One arginine stands out at this site. It sits among leucines and glutamates, and the starting binder reaches it from more than one of its loops. The target is a DUF4351 domain-containing protein from bacteria, "DUF" marking a domain of unknown function. The binder is a nanobody, a single antibody domain that usually grips its target with three loops, CDR1, CDR2 and CDR3.

Target sequence: MKSFLKKYFDQGRQEGHQEGRQEGEVRLLLRLLRKRFGDLPGWAEERLRLASSAMLETWSERILTASTLDEVFSEQNR

Starting nanobody: QVQLVESGGGSAQPGGSLRLSCAVSGSISFRSSLGWFRQAPGKQRELVARIYGFAGSTNYADSVKGRFTISRDNGWNTVYLQSNSLKPEDSAVYYCNVELYSASKGREYNYWGQGTQVTVSS

Structure prediction before any mutation:
Amino acid sequence: MKSFLKKYFDQGRQEGHQEGRQEGEVRLLLRLLRKRFGDLPGWAEERLRLASSAMLETWSERILTASTLDEVFSEQNR
Amino acid sequence: QVQLVESGGGSAQPGGSLRLSCAVSGSISFRSSLGWFRQAPGKQRELVARIYGFAGSTNYADSVKGRFTISRDNGWNTVYLQSNSLKPEDSAVYYCNVELYSASKGREYNYWGQGTQVTVSS
């Protein structure tokens, strides 16, 4: 009984923390992207809107070396 | 839940202007995009313009670039479409839309207004 209620509340708290962390990650990434590439086109913000934590991590690493905005968001095909 | 109410539709002459408004109630986050779609009789609903909830990036259909401008107020309570240099082919029902991605549920939620008619006489 107690375990069930605690589990329920912990799940809600974890989801809130994840959303807040992801918003912070996107805010930082947006600041860096604007600094390097200027105003973002809509397609780039669409990708940020849908991003998982793994994708945000990948893009944050690529921004250090990418030459173009497309290279930051590129899916490695071929 | 997000609720949307459009206004500002009506009749215009070719070359005229109309300003559409969409009252938005509900939460907006970086997971949101807000936009205008339109549907003419016998055609599929098409995207006109979109504005993103965090950085405010925009996207426009090619047919309206340079003529239409999407914007919003500071609080995201209202999204606007300024429609200039109107043509008869712009006649349609215009719908306000919000897309909200839920990362926790892994799915997209779409919210629509009731639509507002724009008629450009020939």

Residues are numbered sequentially along each chain as shown.

The arginine is the target's R49. Around it lie the acidic E45 and E46 and the greasy L48 and L50. A second helical stretch adds E19, Q22, E23, V26, R27 and L30, so the site mixes charge with oily patches.

In the starting model, CDR1 put F30 against Q22, E23 and V26, while R31 hydrogen-bonded around R49. In CDR2, Y52 and F54 covered parts of both stretches. In CDR3, E99 and E108 formed salt bridges with R49, and Y101 rested on L50.

Every structure and every verdict below came from computation, not from a lab bench, and any of them may be mistaken. Each round tested mutations on the incumbent, the best design up to that point.

## Round 1: E99Y + L100F

The pair E99Y + L100F was predicted to be strongly deleterious, so the starting design remained the incumbent. Both positions are in CDR3. E99 had paired its negative charge with the target's R49, though it also sat near the like-charged E46, and L100 made only slight contact with R49. With both changed, the model could not settle on a reliable placement, so there were no new contacts to interpret. Losing the charge opposite R49 may have hurt, but the round can't separate the two mutations.

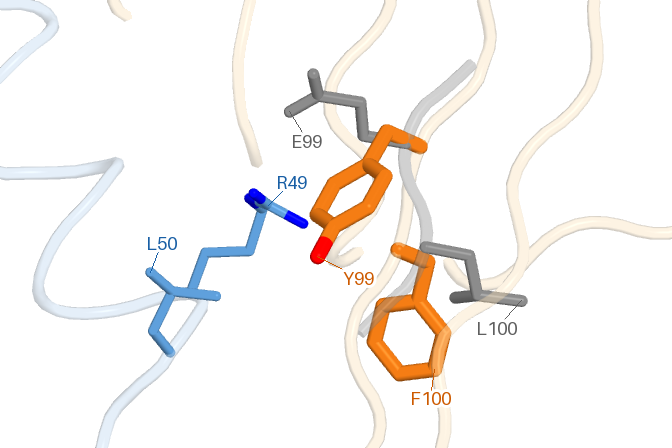
The E99Y + L100F variant laid onto the earlier design's pose, with old side chains in gray, new ones in orange and the target's R49 and L50 in blue. Throughout, dashed lines are the polar contacts of just the one model drawn; a bond that most other predictions lack is treated as absent in the text.

## Round 2: E99Y + Y101I

E99Y returned, this time beside Y101I, and the result was again a far poorer predicted binder than the incumbent, which stayed unchanged. Y101 had packed against the target's L50. Isoleucine is also greasy, but it is smaller and has no aromatic ring. Once more no trustworthy pose emerged. The loss of E99's negative charge is common to both rounds and is a reasonable suspect, but it was never tested alone here.

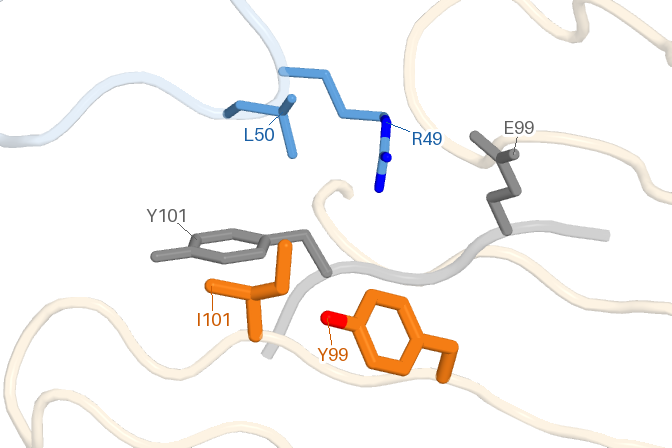
Close-up of Y101I and E99Y, with the target's R49 and L50.

## Round 3: S33Y

With S33Y in CDR1, the modelled interface improved, and the mutation was carried forward. Serine had only grazed the target's R49. Tyrosine packed against R49 and hydrogen-bonded to E46. There were costs: the binder's Y52 lost its hydrogen bond and its packing on E46, and F54 lost a backbone hydrogen bond to E45. The likeliest reason for the net gain is size, since a large side chain now covered R49 where a small one had left it mostly bare.

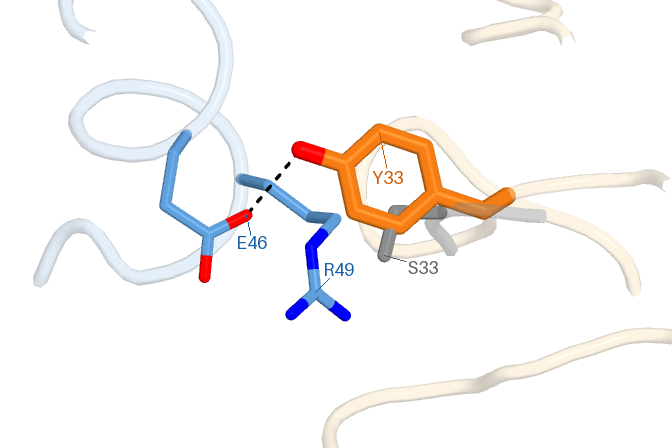
Close-up of S33Y, with the target's E46 and R49.

## Round 4: Y52W

Y52W, in CDR2, was predicted to be neutral, and the incumbent kept its tyrosine. Y52 had been packing on the target's E45. The larger tryptophan held that contact and added L48 and R49. Meanwhile the neighboring F54 and A55 gave up their packing on L30, while S29 and F30 in CDR1 picked up contacts with E19. Gains and losses may simply have offset each other.

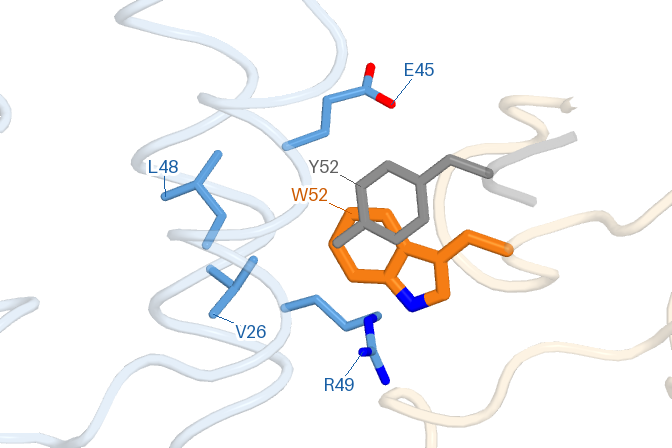
Close-up of Y52W, with the target's V26, E45, L48 and R49.

## Round 5: Y101T

Y101T made for a far poorer predicted binder, and it was dropped. This time the CDR3 position was tested alone. Tyrosine had packed on the target's L50; with threonine, the model found no dependable pose. Threonine is smaller, more polar in character and not aromatic, so it probably offered L50 too little greasy surface.

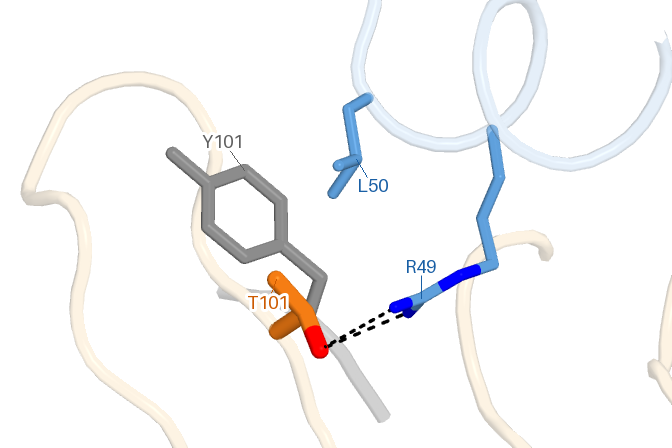
Close-up of Y101T, with the target's R49 and L50.

## Round 6: S29T

Swapping serine for threonine at CDR1 position 29 was predicted to be neutral, and the incumbent stood. S29 had no lasting contact with the target, and T29 gained only a slight touch on E19. The mutation adds a single methyl group at the fringe of the interface, so a small effect is unsurprising.

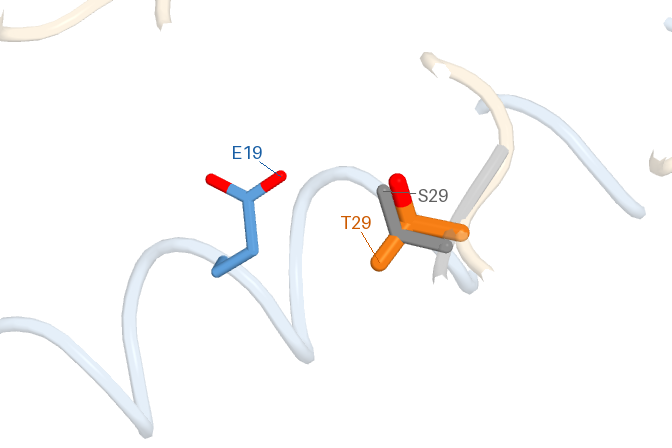
Close-up of S29T, with the target's E19.

## Round 7: F54L

F54L, in CDR2, left the modelled interface about as good as before, so F54 stayed. Phenylalanine had packed on the target's E23, V26, R27 and L30. Leucine kept all of these but E23, and the binder's Y52 gained a hydrogen bond to the backbone of E45. Leucine is smaller but still greasy, which probably explains why so much of the packing survived.

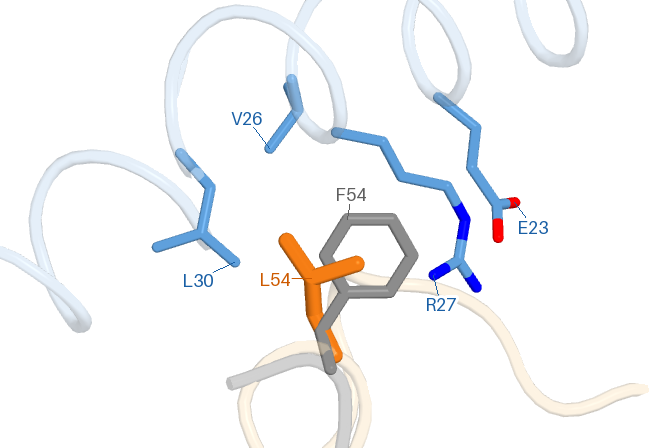
Close-up of F54L, with the target's E23, V26, R27 and L30.

## Round 8: F30Q

The CDR1 mutation F30Q was predicted to be severely deleterious, and it was not kept. F30 had packed on the target's Q22, E23 and V26. With glutamine there, no convincing pose could be found. Glutamine is polar and lacks the ring, so it was probably a poor substitute beside V26.

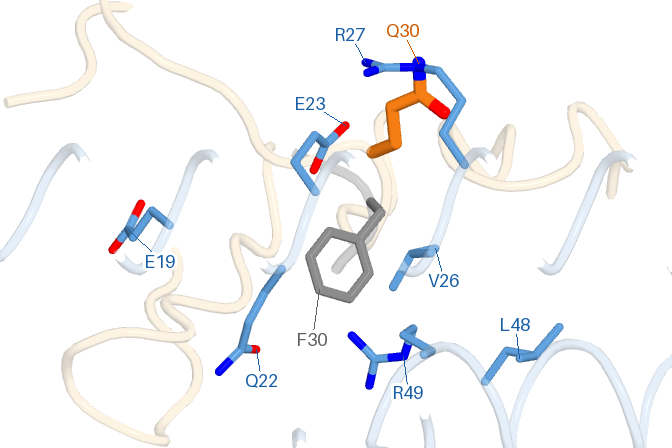
Close-up of F30Q, with the target's E19, Q22, E23, V26, R27, L48 and R49.

## Round 9: Y52W + A103P + K105S

Y52W came back together with two CDR3 mutations, A103P and K105S. The trio was a better predicted binder than the incumbent, and all three were carried forward. W52 packed on the target's E45 and R49, while F54 and A55 again lost their packing on L30. P103 touched E19 as lightly as A103 had, and position 105 made no steady contact before or after. Y52W alone had been neutral on this same incumbent, so the gain seems to need one or both of the CDR3 mutations. The contacts don't show how they help.

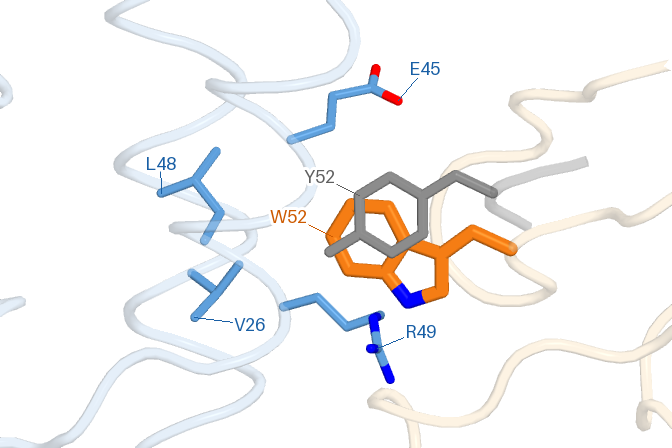
Close-up of Y52W, with the target's V26, E45, L48 and R49.

## Round 10: S29T + G53A

S29T was tried again, now alongside G53A in CDR2, and the pair was predicted to be beneficial. Both became part of the incumbent. T29 still only brushed the target's E19, and position 53 had no steady contact either way, so the contacts leave the improvement unexplained. S29T had been neutral on an earlier incumbent, which makes G53A a candidate for the credit. Alanine is less flexible than glycine and might steady the loop, but G53A was never tested alone.

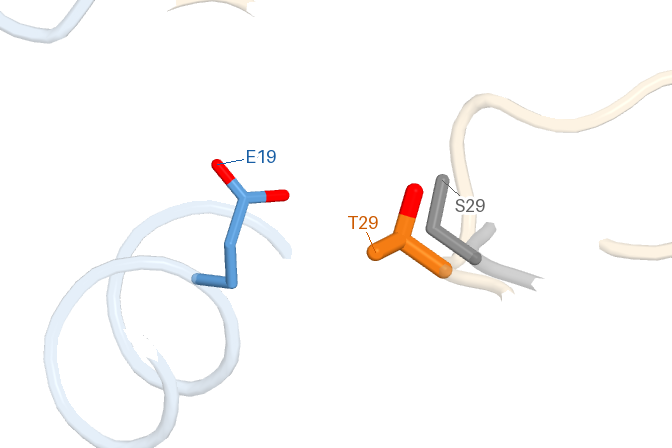
Close-up of S29T, with the target's E19.

## Round 11: Y33L

Y33L was predicted to be neutral, and the incumbent kept its tyrosine. Leucine lost the hydrogen bond to the target's E46 but still packed on R49, and the binder's W52 gained packing on L48. This suggests that bulk over R49 matters more at this position than the bond to E46.

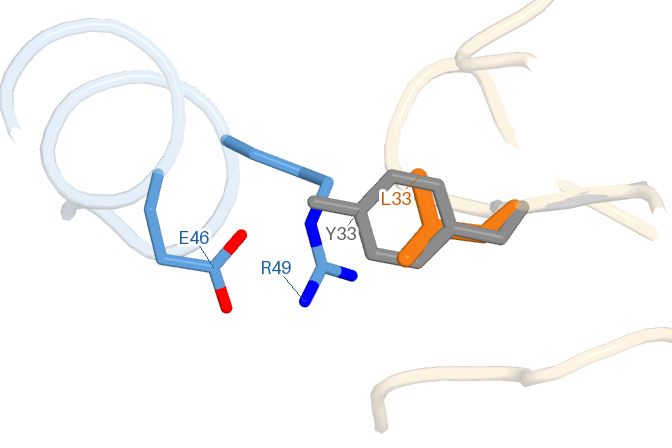
Close-up of Y33L, with the target's E46 and R49.

## Round 12: F54L

F54L was put to the test once more, now beside W52 rather than Y52. The modelled interface improved, and L54 was carried forward. F54 had been packing on the target's E23, V26 and R27. Leucine kept those contacts and added L30, which W52 now reached as well. The smaller side chain may have suited the larger neighbor, though other mutations had also joined the incumbent since the first attempt.

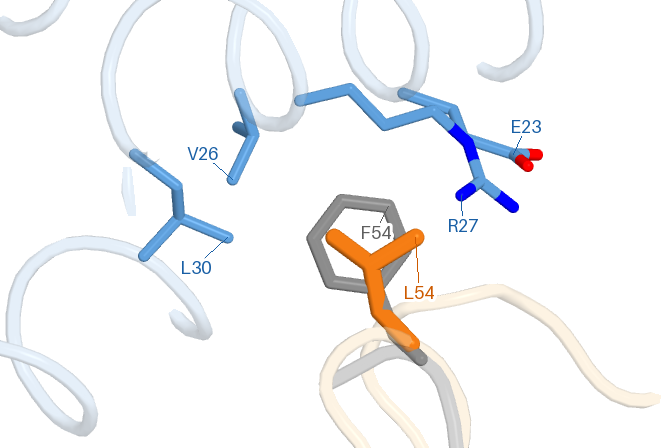
Close-up of F54L, with the target's E23, V26, R27 and L30.

## Round 13: F30L

F30L was a far poorer predicted binder, so F30 remained. The pose shifted. L30 packed on the target's E23 and R27 and made a backbone hydrogen bond to E23, but packing on Q22 and V26 was gone. So was the salt bridge between the binder's R31 and the target's E19. Y101 gained a hydrogen bond to the backbone of L50, evidently not enough to compensate. Leucine is greasy, so greasiness alone does not seem to suffice here; the aromatic ring probably matters.

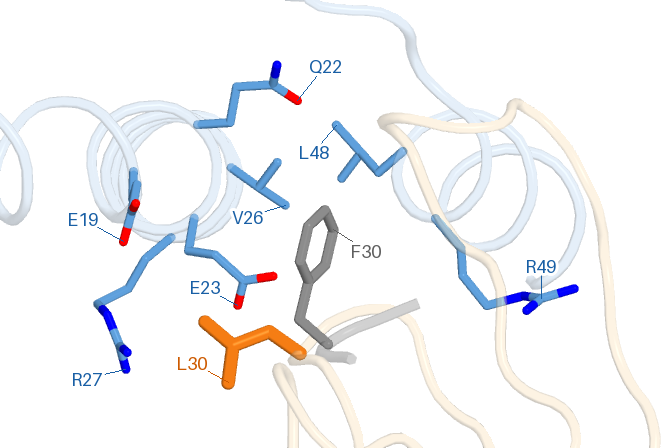
Close-up of F30L, with the target's E19, Q22, E23, V26, R27, L48 and R49.

## Round 14: L54T

With L54T, the modelled interface deteriorated badly, and the incumbent kept its leucine. L54 had packed on the target's E23, V26, R27 and L30; threonine held on to R27 alone. P103 also lost its packing on E19. A shorter, more polar side chain probably could not fill the greasy space by V26 and L30.

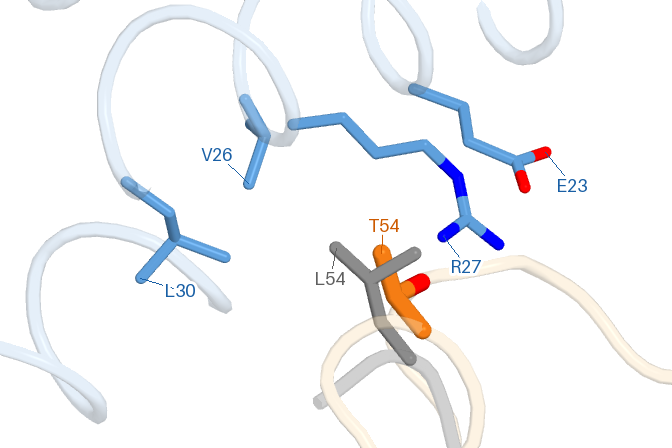
Close-up of L54T, with the target's E23, V26, R27 and L30.

## Round 15: W52F

W52F was predicted to be deleterious, though less drastically than the previous mutation, and W52 stayed. Tryptophan had packed on the target's V26, L30, E45 and R49. Phenylalanine kept only E45 and R49, while A55 gained a backbone hydrogen bond to R34. Both residues are aromatic, so the smaller size of phenylalanine is the likely reason for the lost reach.

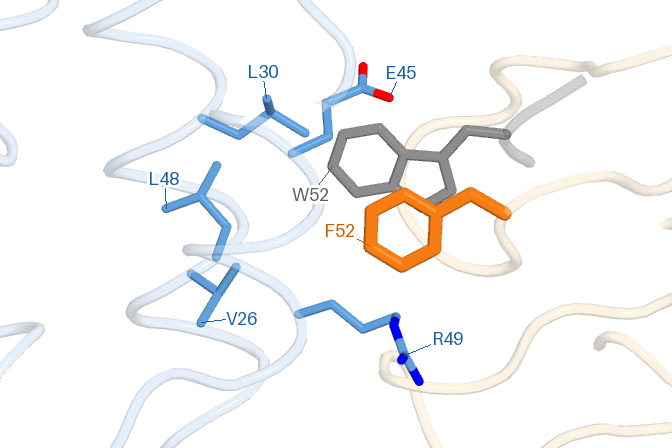
Close-up of W52F, with the target's V26, L30, E45, L48 and R49.

## Round 16: F30I + Y101L

F30I + Y101L was predicted to be far worse than the incumbent, and neither mutation was adopted. I30 still packed on the target's E23 and V26 but lost Q22, and L101 still packed on L50. Elsewhere, R31 lost its salt bridge with E19 and W52 its packing on L30. Both mutations removed an aromatic ring, a plausible common weakness, but their effects can't be told apart.

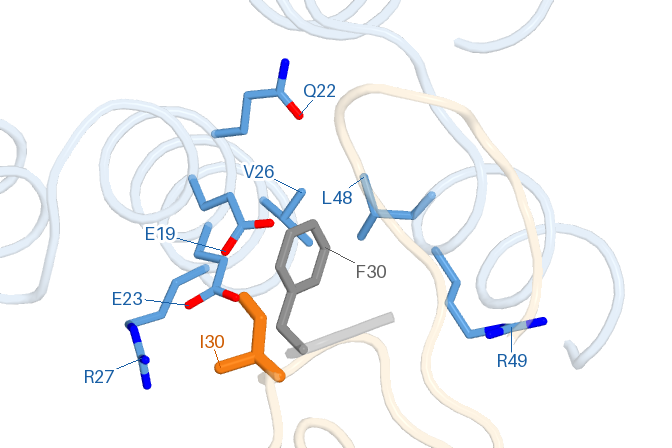
Close-up of F30I, with the target's E19, Q22, E23, V26, R27, L48 and R49.

## The final design

The overall best was the incumbent from round 12, carrying S29T, S33Y, Y52W, G53A, F54L, A103P and K105S. It is a far better predicted binder than the starting nanobody, and its modelled interface is a confident one.

Final nanobody: QVQLVESGGGSAQPGGSLRLSCAVSGSITFRSYLGWFRQAPGKQRELVARIWALAGSTNYADSVKGRFTISRDNGWNTVYLQSNSLKPEDSAVYYCNVELYSPSSGREYNYWGQGTQVTVSS

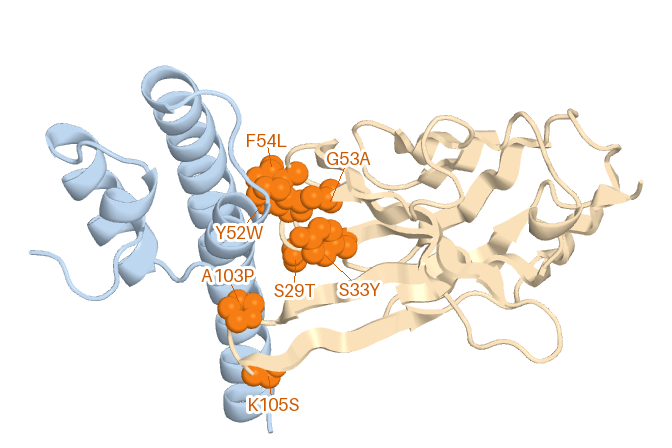
The whole final complex, with the target in pale blue, the binder in pale orange and the side chains that differ from the start as orange spheres.

## What this target wants from a binder

The predictions favor an aromatic residue at binder position 30, against the target's Q22, E23 and V26. Glutamine and leucine each did badly there, and isoleucine fared no better in a pair. Position 54 calls for a greasy side chain facing V26 and L30: leucine was predicted to beat phenylalanine once W52 was in place, and threonine failed.

At position 52, the final setting favors broad tryptophan over phenylalanine, although tryptophan showed no advantage over tyrosine when first tried alone. Position 33 needs bulk over the target's R49, which tyrosine or leucine can supply. At position 101, tyrosine against L50 is the safest choice: threonine failed alone, and isoleucine and leucine failed in company.

Charge matters too. In the final model, R31 pairs with the target's E19 and E108 with R49, though neither was ever mutated. Replacing E99 looks risky, but it was only tested with partners. The gains that came with A103P, K105S and G53A suggest that residues with little or no contact can still count, for reasons the contacts don't reveal. Above all, the predictions advise against small or polar replacements where the binder meets the target's greasy patches.